User: How can a nanobody cover a surface where greasy helix side chains lie among charged groups that prefer water? The target is a DUF3006 domain-containing protein from Coprothermobacter proteolyticus.

Target sequence: MGGGENSMRKGVVDSFEDNGELVVIELEDKTTIAVPKDKFICEVHVNDVVYETESGMWQVDREETKSKLEEVQNLMDELWEKEE

Starting nanobody: EVQLQASGGGLVQAGGSLRLSCAASGSGNSGMIMAWYRQSPGKERELVAKSFSRRTDYADSVKGRFTISNDAAKNTVDLQMNSLKPEDTAVYYCNADTVRVLFSYLGVEDVWGQGTQVTVSS

Folding the sequences together gives this model.
């Protein structure tokens, strides 16, 4: 049994709702939650990898976010080359 | 969800200039291929200019007259149109291609803004 009743959660920012006041996150188990923007320690963007801390505040995982951004850049480069 | 808002169209005399602007909202920390297309009545929509990072490309009919500029910090792409001709009369559309990265999937999202009318009178 790996965790208690209050598991630390990790996800990727999918979108924003309620005029930017709600951050929509896809969790690792592929379920979706909405978290109020004021629960984040810093500004977040679509494709940021984020995790919930013990305090209930959310942060950006900067290393994993950087890795995903590099993957996105590579895919966009391919898309550009395929367009005439 | 990315949404695009285009502005700046209007009526101008041949030889004049206009600047179109396209603002993206809901975009992420990734780059987008941003483009301007145009469509005249009875014709197919055609690419005018596209931009990604520091790369640009233009339709031959507008090279030397139009300039696309991309500001990633502001999530905008502008089209400066100089030496306008009646043939440039069209509805101009802003377009963005972006990649969405989730645990569940990796995909391309192709988004279109509402058009803005540019009319060039002789």
């Amino acid at each position: 049994m790996g965790g208690g009743e209050n598991s630390m959660r990790k996800g990727v920012v999918d979108s924003f709702e309620d005029n930017g006041e709600l951050v929509v996150i896809e969790l690792e188990d592929k379920t979706t939650i909405a978290v109020p923007k004021d629960k984040f320690i810093c500004e977040v963007h679509v494709n940021d990898v984020v995790y919930e801390t013990e305090s209930g505040m959310w942060q950006v995982d900067r290393e994993e976010t950087k890795s995903k951004l590099e993957e996105v850049q590579n895919l966009m480069d391919e898309l550009w080359e395929k367009e005439e | 969800e990315v949404q695009l808002q285009a502005s700046g169209g209007g009526l101008v005399q041949a030889g004049g200039s206009l600047r179109l602007s396209c603002a993206a909202s809901g975009s992420g920390n990734s780059g987008m291929i941003m483009a301007w297309y145009r469509q005249s009545p009875g014709k197919e929509r055609e690419l005018v200019a596209k931009s990604f990072s520091r790369r640009t490309d233009y339709a031959d009919s507008v090279k030397g007259r139009f300039t696309i500029s991309n500001d990633a910090a502001k999530n905008t792409v502008d089209l400066q149109m100089n030496s306008l001709k009646p043939e440039d009369t069209a509805v101009y559309y802003c377009n963005a291609d972006t990649v969405r990265v989730l645990f569940s999937y990796l995909g391309v999202e192709d988004v279109w803004g509402q058009g803005t009318q540019v009319t060039v009178s002789s």

Advisor: It has to bury nonpolar surface without leaving charges stranded. Initially, its CDR1 and CDR2 loops meet a target helix around Met76 and Trp80, while CDR3 spans that helix and the neighbouring strands. All structures and binding outcomes here come from computation, not experiment. Numbering is sequential along each chain, and each trial is compared with the baseline, the best design so far.

User: What does Met32Tyr do in CDR1?

Advisor: Predicted binding is essentially unchanged. Either side chain only grazes target Met76, and although some CDR3 contacts shift, the starting design remains the baseline.

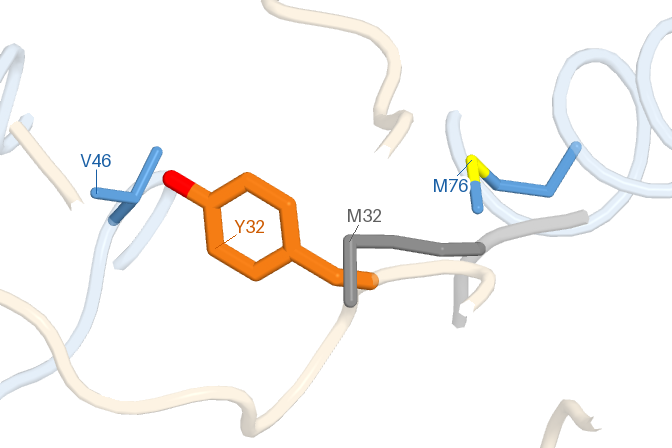
Met32Tyr near target Val46 and Met76, with the old side chain gray, the new one orange and target residues blue. These views use one predicted model apiece and draw its polar contacts as dashes; only those that persist from model to model count as bonds in the text.

User: And Phe103Arg, in CDR3?

Advisor: This is predicted to destabilize the complex. Phenylalanine rests against target Gly11, Val12 and Glu28. The arginine variant cannot be placed reliably, so a poor match between its long, charged side chain and this patch is only an inference.

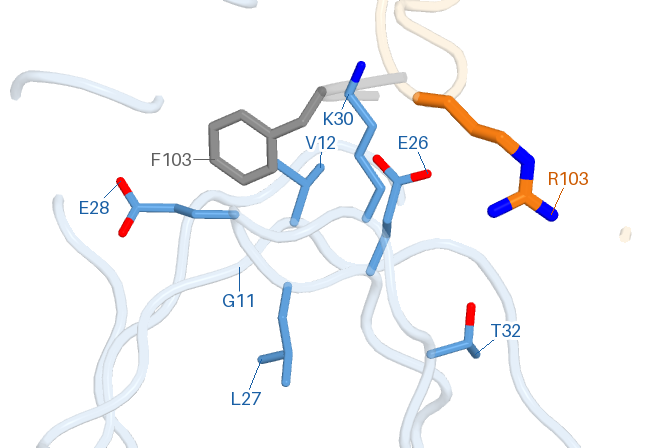
Phe103Arg laid onto the earlier pose, beside target Gly11, Val12 and Glu28.

User: What if Phe103Gly removes that side chain?

Advisor: The modelled interaction holds steady. Glycine merely brushes target Val12 and Lys68, and binder Leu102 loses its contact with target Glu26. The ring appears dispensable, though the baseline keeps it.

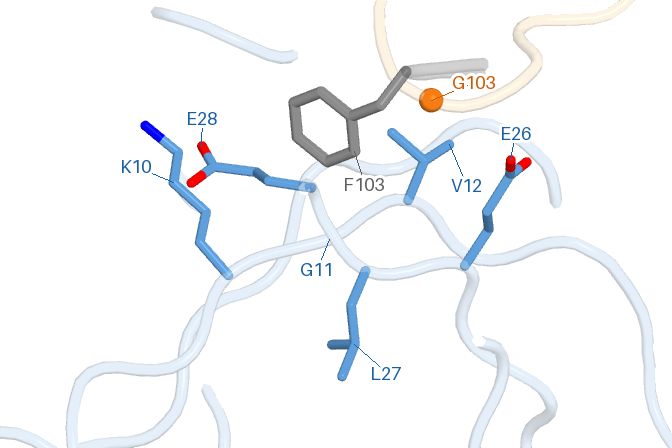
Phe103Gly with target Gly11, Val12, Glu26 and Glu28.

User: How does nearby Val101Lys fare?

Advisor: It is predicted to diminish binding. Valine sits against target Asn47, Lys68 and Val72, with a backbone hydrogen bond to Asn47. The variant's pose is uncertain, but a positive charge beside target Lys68 could plausibly be unwelcome.

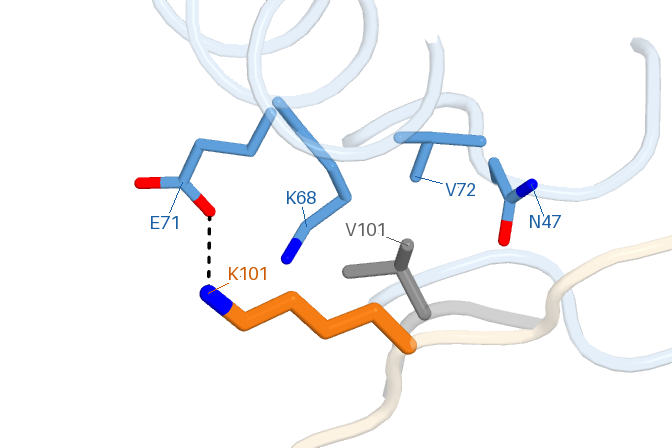
Val101Lys among target Asn47, Lys68, Glu71 and Val72.

User: What about Arg55Trp/Val99Asp?

Advisor: The modelled interaction gets much weaker. In CDR2, Arg55 forms a salt bridge with target Asp77 and leans on Trp80; in CDR3, Val99 covers target Val72, Leu75 and Met76. No dependable pose emerges for the variant. Losing the bridge or putting a carboxylate on nonpolar surface could each hurt, and this trial cannot separate them.

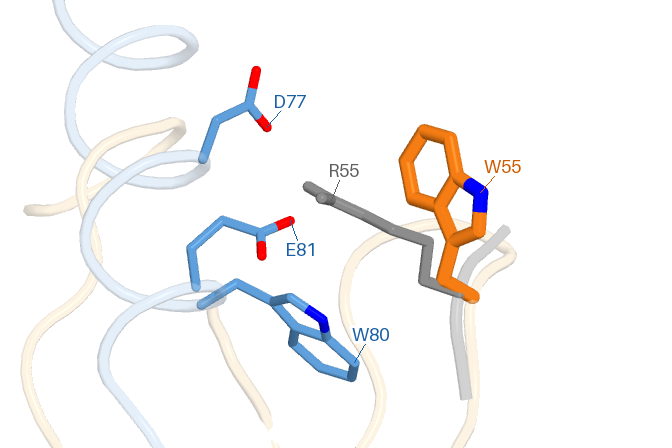
Arg55Trp laid onto the earlier pose, with target Asp77, Trp80 and Glu81.

User: Does Asn29Leu in CDR1 matter?

Advisor: It makes little difference to predicted binding. Asparagine only skims target Val46 and Asn47, and leucine finds no lasting partner, so little seems to be lost or gained.

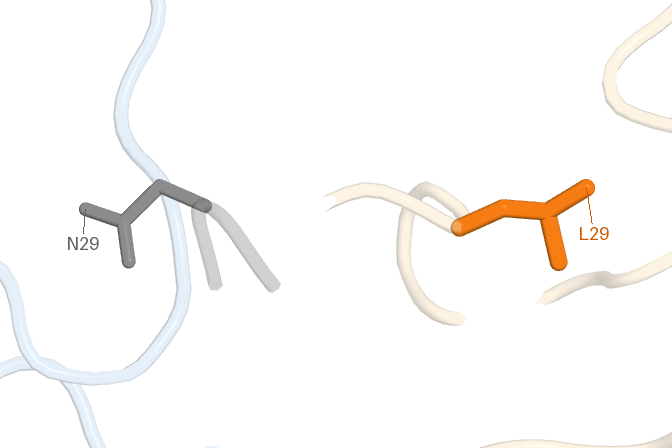
Asn29Leu, with the old binder laid onto the new pose and no target residue close enough to draw.

User: What happens with Phe103His?

Advisor: The modelled interaction gets weaker. Phenylalanine's contacts with target Gly11, Val12 and Glu28 give way to an uncertain pose. Since glycine is tolerated and arginine is not, a bulky polar group may be worse here than no side chain.

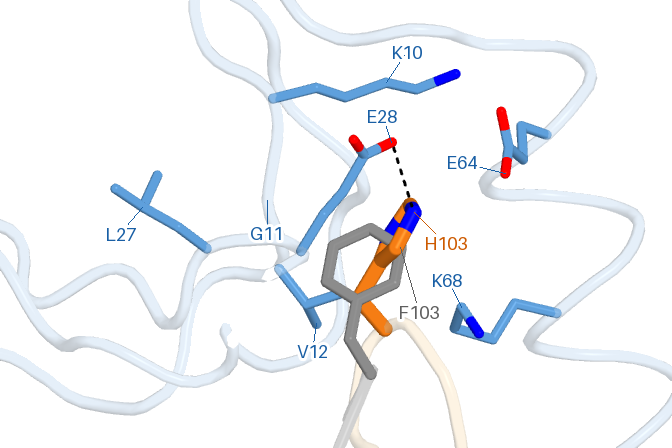
Phe103His near target Gly11, Val12, Glu28 and Lys68.

User: And Asp57Met, in CDR2?

Advisor: The complex is predicted to be about as stable as before. Both residues lie against target Trp80, suggesting that this contact needs no charge. A few added CDR3 contacts bring no clear benefit.

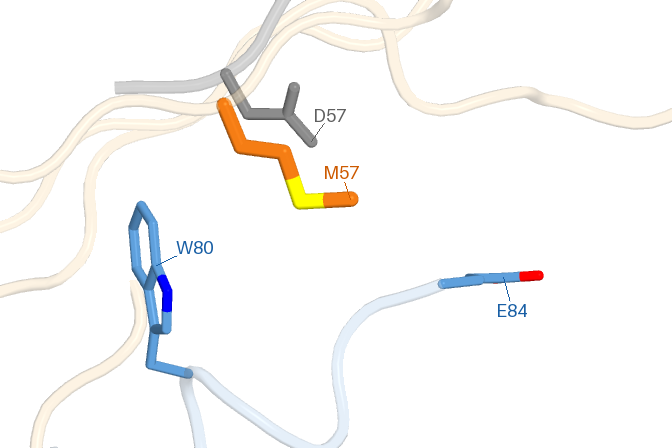
Asp57Met beside target Trp80 and Glu84.

User: What does Ile33Phe do in CDR1?

Advisor: The replacement is predicted to destabilize the complex. Isoleucine nestles among target Met76, Leu79 and Trp80. A rigid ring may be too large for that space, although the variant has no trustworthy pose to confirm it.

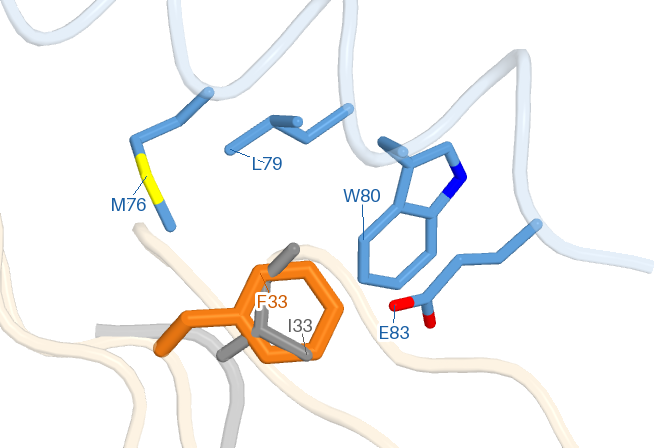
Ile33Phe with target Met76, Leu79, Trp80 and Glu83.

User: How about Thr98Ile in CDR3?

Advisor: Predicted binding stays level. Threonine hardly reaches target Met76, and isoleucine makes no persistent contact, so its extra nonpolar surface apparently goes unused.

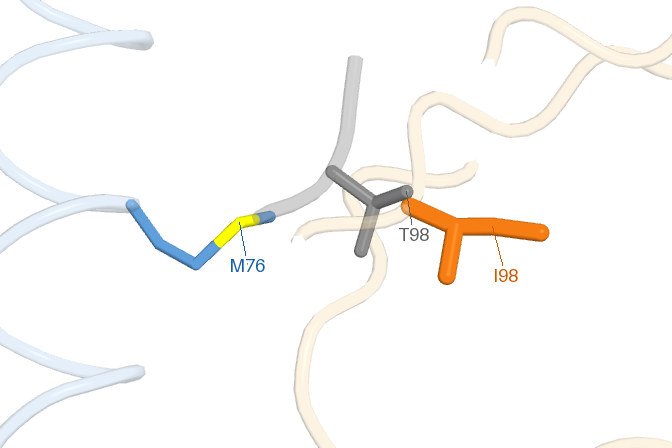
Thr98Ile near target Met76.

User: And Leu106Tyr, further along that loop?

Advisor: The modelled interaction is about as strong as the baseline's. Tyrosine takes over leucine's contact with target Leu75. Binder Val101 trades packing against target Lys68 for a backbone hydrogen bond, while binder Val99 loses touch with target Val72.

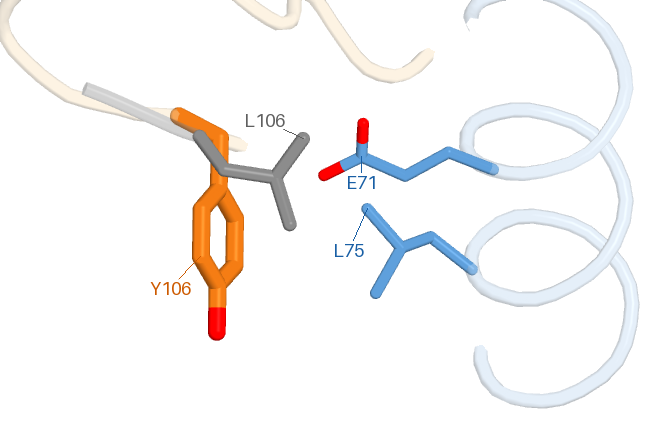
Leu106Tyr beside target Glu71 and Leu75.

User: What comes of Asp57Glu?

Advisor: No real change in binding is predicted. The longer acid still rests on target Trp80, as aspartate and methionine do, so this position looks permissive.

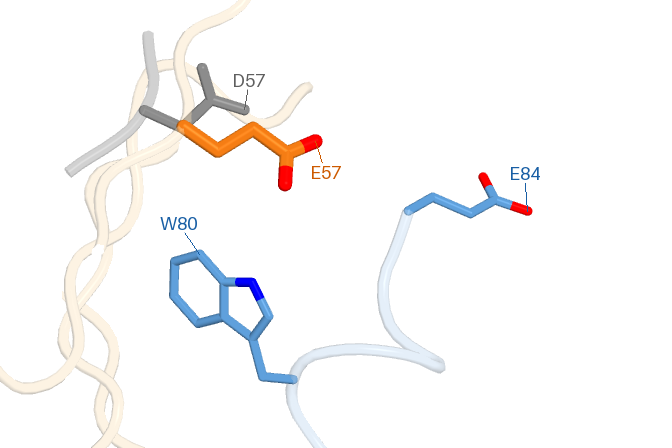
Asp57Glu with target Trp80 and Glu84.

User: What about Val99Pro/Leu106Val?

Advisor: Together they leave predicted stability much the same. Proline keeps valine's contacts with target Val72 and Met76 but not Leu75. Binder residue 106 moves from target Leu75 to Lys68, Glu71 and Val72, and binder Val108 picks up target Met76. Packing seems simply redistributed, and the baseline is still the starting design.

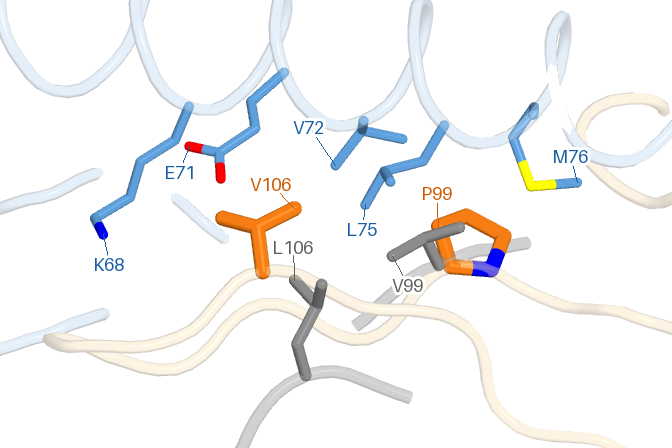
Val99Pro/Leu106Val along target Lys68, Glu71, Val72, Leu75 and Met76.

User: How does Phe103Val fare?

Advisor: It is predicted to boost binding, and joins the baseline. Where phenylalanine meets target Gly11, Val12 and Glu28, valine meets Lys10, Gly11 and Glu28 and adds a backbone hydrogen bond to Lys68. Binder Arg100 switches its salt bridge from target Asp14 to Glu26, and binder Asn29 gains a backbone hydrogen bond to target Asn47. A compact nonpolar group may let the loop settle while supplying packing that glycine lacks.

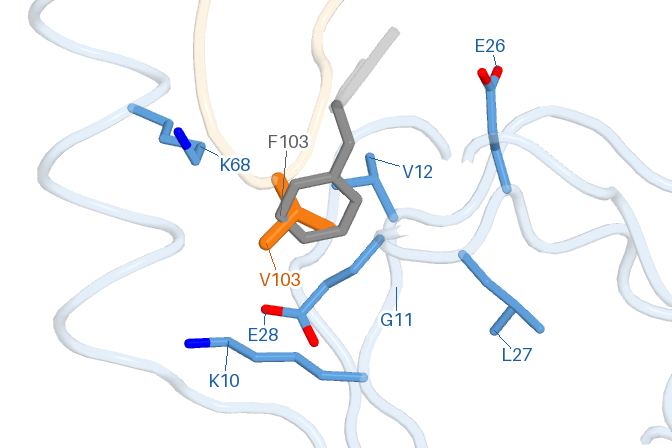
Phe103Val among target Lys10, Gly11, Glu28 and Lys68.

User: On that baseline, what does Val99Ala do?

Advisor: It is predicted to destabilize the complex severely. Valine touches target Val72, Leu75 and Met76; alanine retains only Val72, plus a backbone hydrogen bond to Asn47. The new bonds from binder Arg100 and Asn29 also go, though other contacts appear. Since proline is tolerated in the earlier pair, this position probably needs more nonpolar bulk than one methyl group. Valine stays.

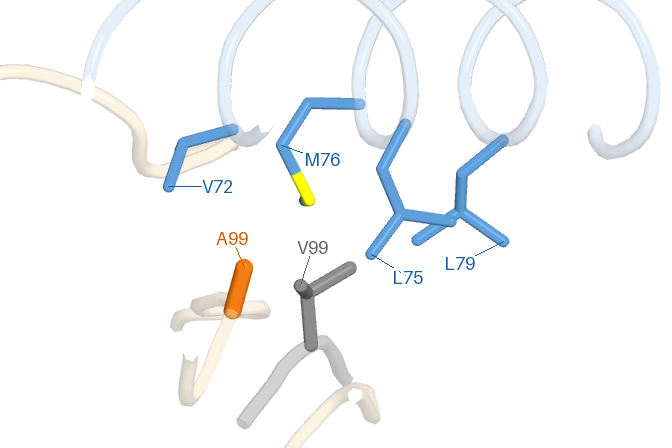
Val99Ala facing target Val72, Leu75, Met76 and Leu79.

User: And Gly107Glu in CDR3?

Advisor: The modelled interaction gets stronger, so this replacement is carried forward. Neither residue has a sustained contact with the target, and the contacts do not explain the gain.

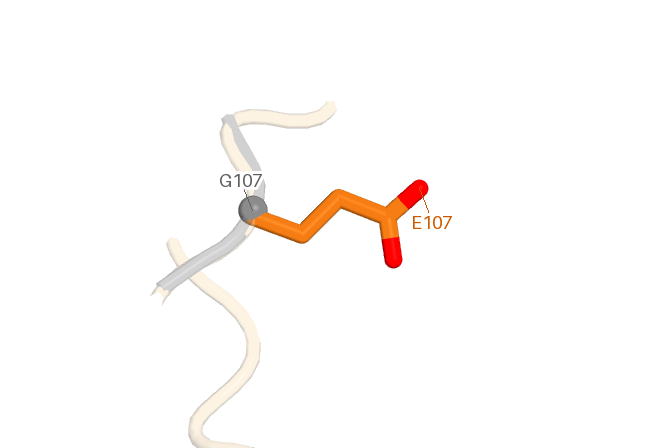
Gly107Glu, with no target residue near enough to be shown.

User: What follows from Leu106Ile?

Advisor: This is predicted to diminish binding. In the current baseline, leucine reaches target Glu71, Val72 and Leu75, whereas isoleucine misses Leu75. Binder Tyr37 also loses a hydrogen bond to target Glu83, though binder Arg55 gains a salt bridge with target Glu81. Branching nearer the backbone may fit this baseline poorly, but valine's tolerance in the earlier pair argues against a general rule.

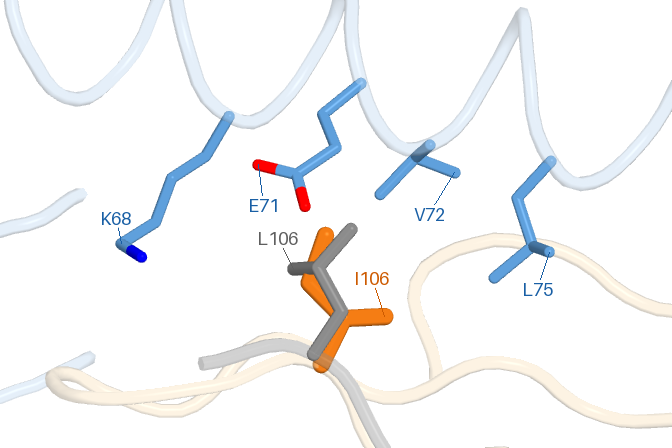
Leu106Ile beside target Lys68, Glu71, Val72 and Leu75.

User: How about Val101Ile?

Advisor: Predicted binding hardly moves, so valine is retained. Isoleucine keeps the contacts with target Val12, Asn47 and Lys68 and adds Val72. That may be offset as binder Ser30 loses its hydrogen bond to target Asn47 and binder Leu106 leaves target Leu75.

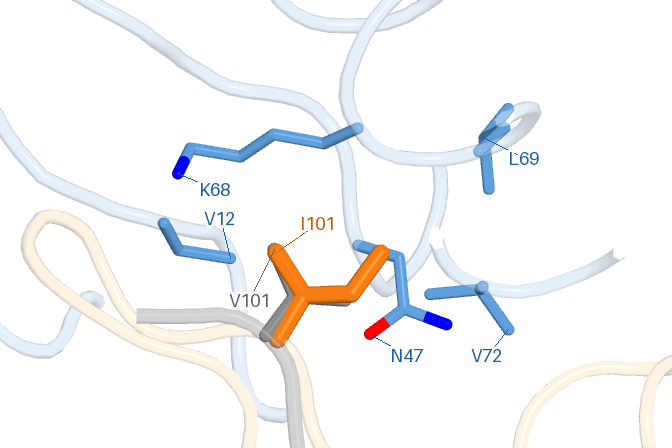
Val101Ile among target Val12, Asn47, Lys68 and Val72.

User: What does Gly31Phe/Asp97Glu do?

Advisor: The pair is predicted to stabilize the complex, and both enter the baseline. In CDR1, glycine scarcely reaches target Met76, while phenylalanine lies against Asn47, Val72 and Met76. In CDR3, glutamate adds contact with target Leu79 but, like aspartate, sits near the similarly charged target Glu83. Binder Asn29 takes over from Ser30 in a hydrogen bond to target Asn47, and binder Val99 and Tyr105 lose some packing. Fuller coverage of the helix may explain the gain, but neither replacement can be credited alone.

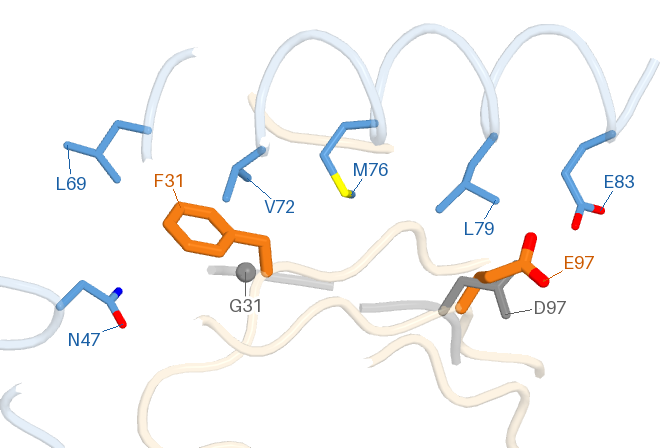
Gly31Phe/Asp97Glu with target Asn47, Val72, Met76, Leu79 and Glu83.

User: Which design comes out best overall?

Advisor: The one carrying Gly31Phe/Asp97Glu/Phe103Val/Gly107Glu. Its modelled interaction is far stronger than the starting design's, and its interface is predicted with confidence.

Final sequence: EVQLQASGGGLVQAGGSLRLSCAASGSGNSFMIMAWYRQSPGKERELVAKSFSRRTDYADSVKGRFTISNDAAKNTVDLQMNSLKPEDTAVYYCNAETVRVLVSYLEVEDVWGQGTQVTVSS

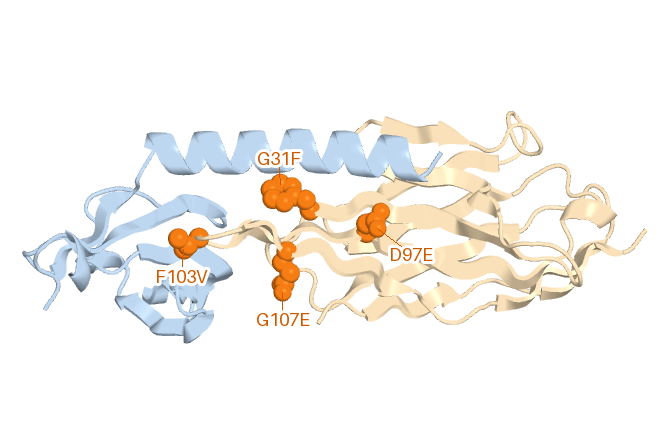
The whole final complex, with the target pale blue, the binder pale orange and side chains that differ from the start as orange spheres.

User: So what does this target want from a binder?

Advisor: The predictions favor closely fitted nonpolar coverage of the target helix from Val72 to Trp80, supplied by binder Phe31, Ile33, Phe52, Val99 and Leu106. Toward the target strands, they favor compact aliphatic side chains: valine or isoleucine at binder position 101, and valine at 103, with its backbone hydrogen bond to target Lys68.

Polar contacts surround that core in the model. Binder Arg55 and Arg100 pair with target Asp77 and Glu26, and binder Asn29, Tyr37 and Tyr105 hydrogen-bond to target Asn47, Glu83 and Lys30, respectively, though their individual worth is not established. Glutamate is favored at binder position 107 for unclear reasons, while 29, 32, 57 and 98 tolerate the replacements tried on the starting design.

In the binder, the predictions argue against lysine at 101, arginine or histidine at 103, phenylalanine at 33, isoleucine at 106 and, most strongly, alanine at 99 or the Arg55Trp/Val99Asp pair. Being nonpolar appears insufficient on this surface, where each side chain's size and shape also have to suit its place.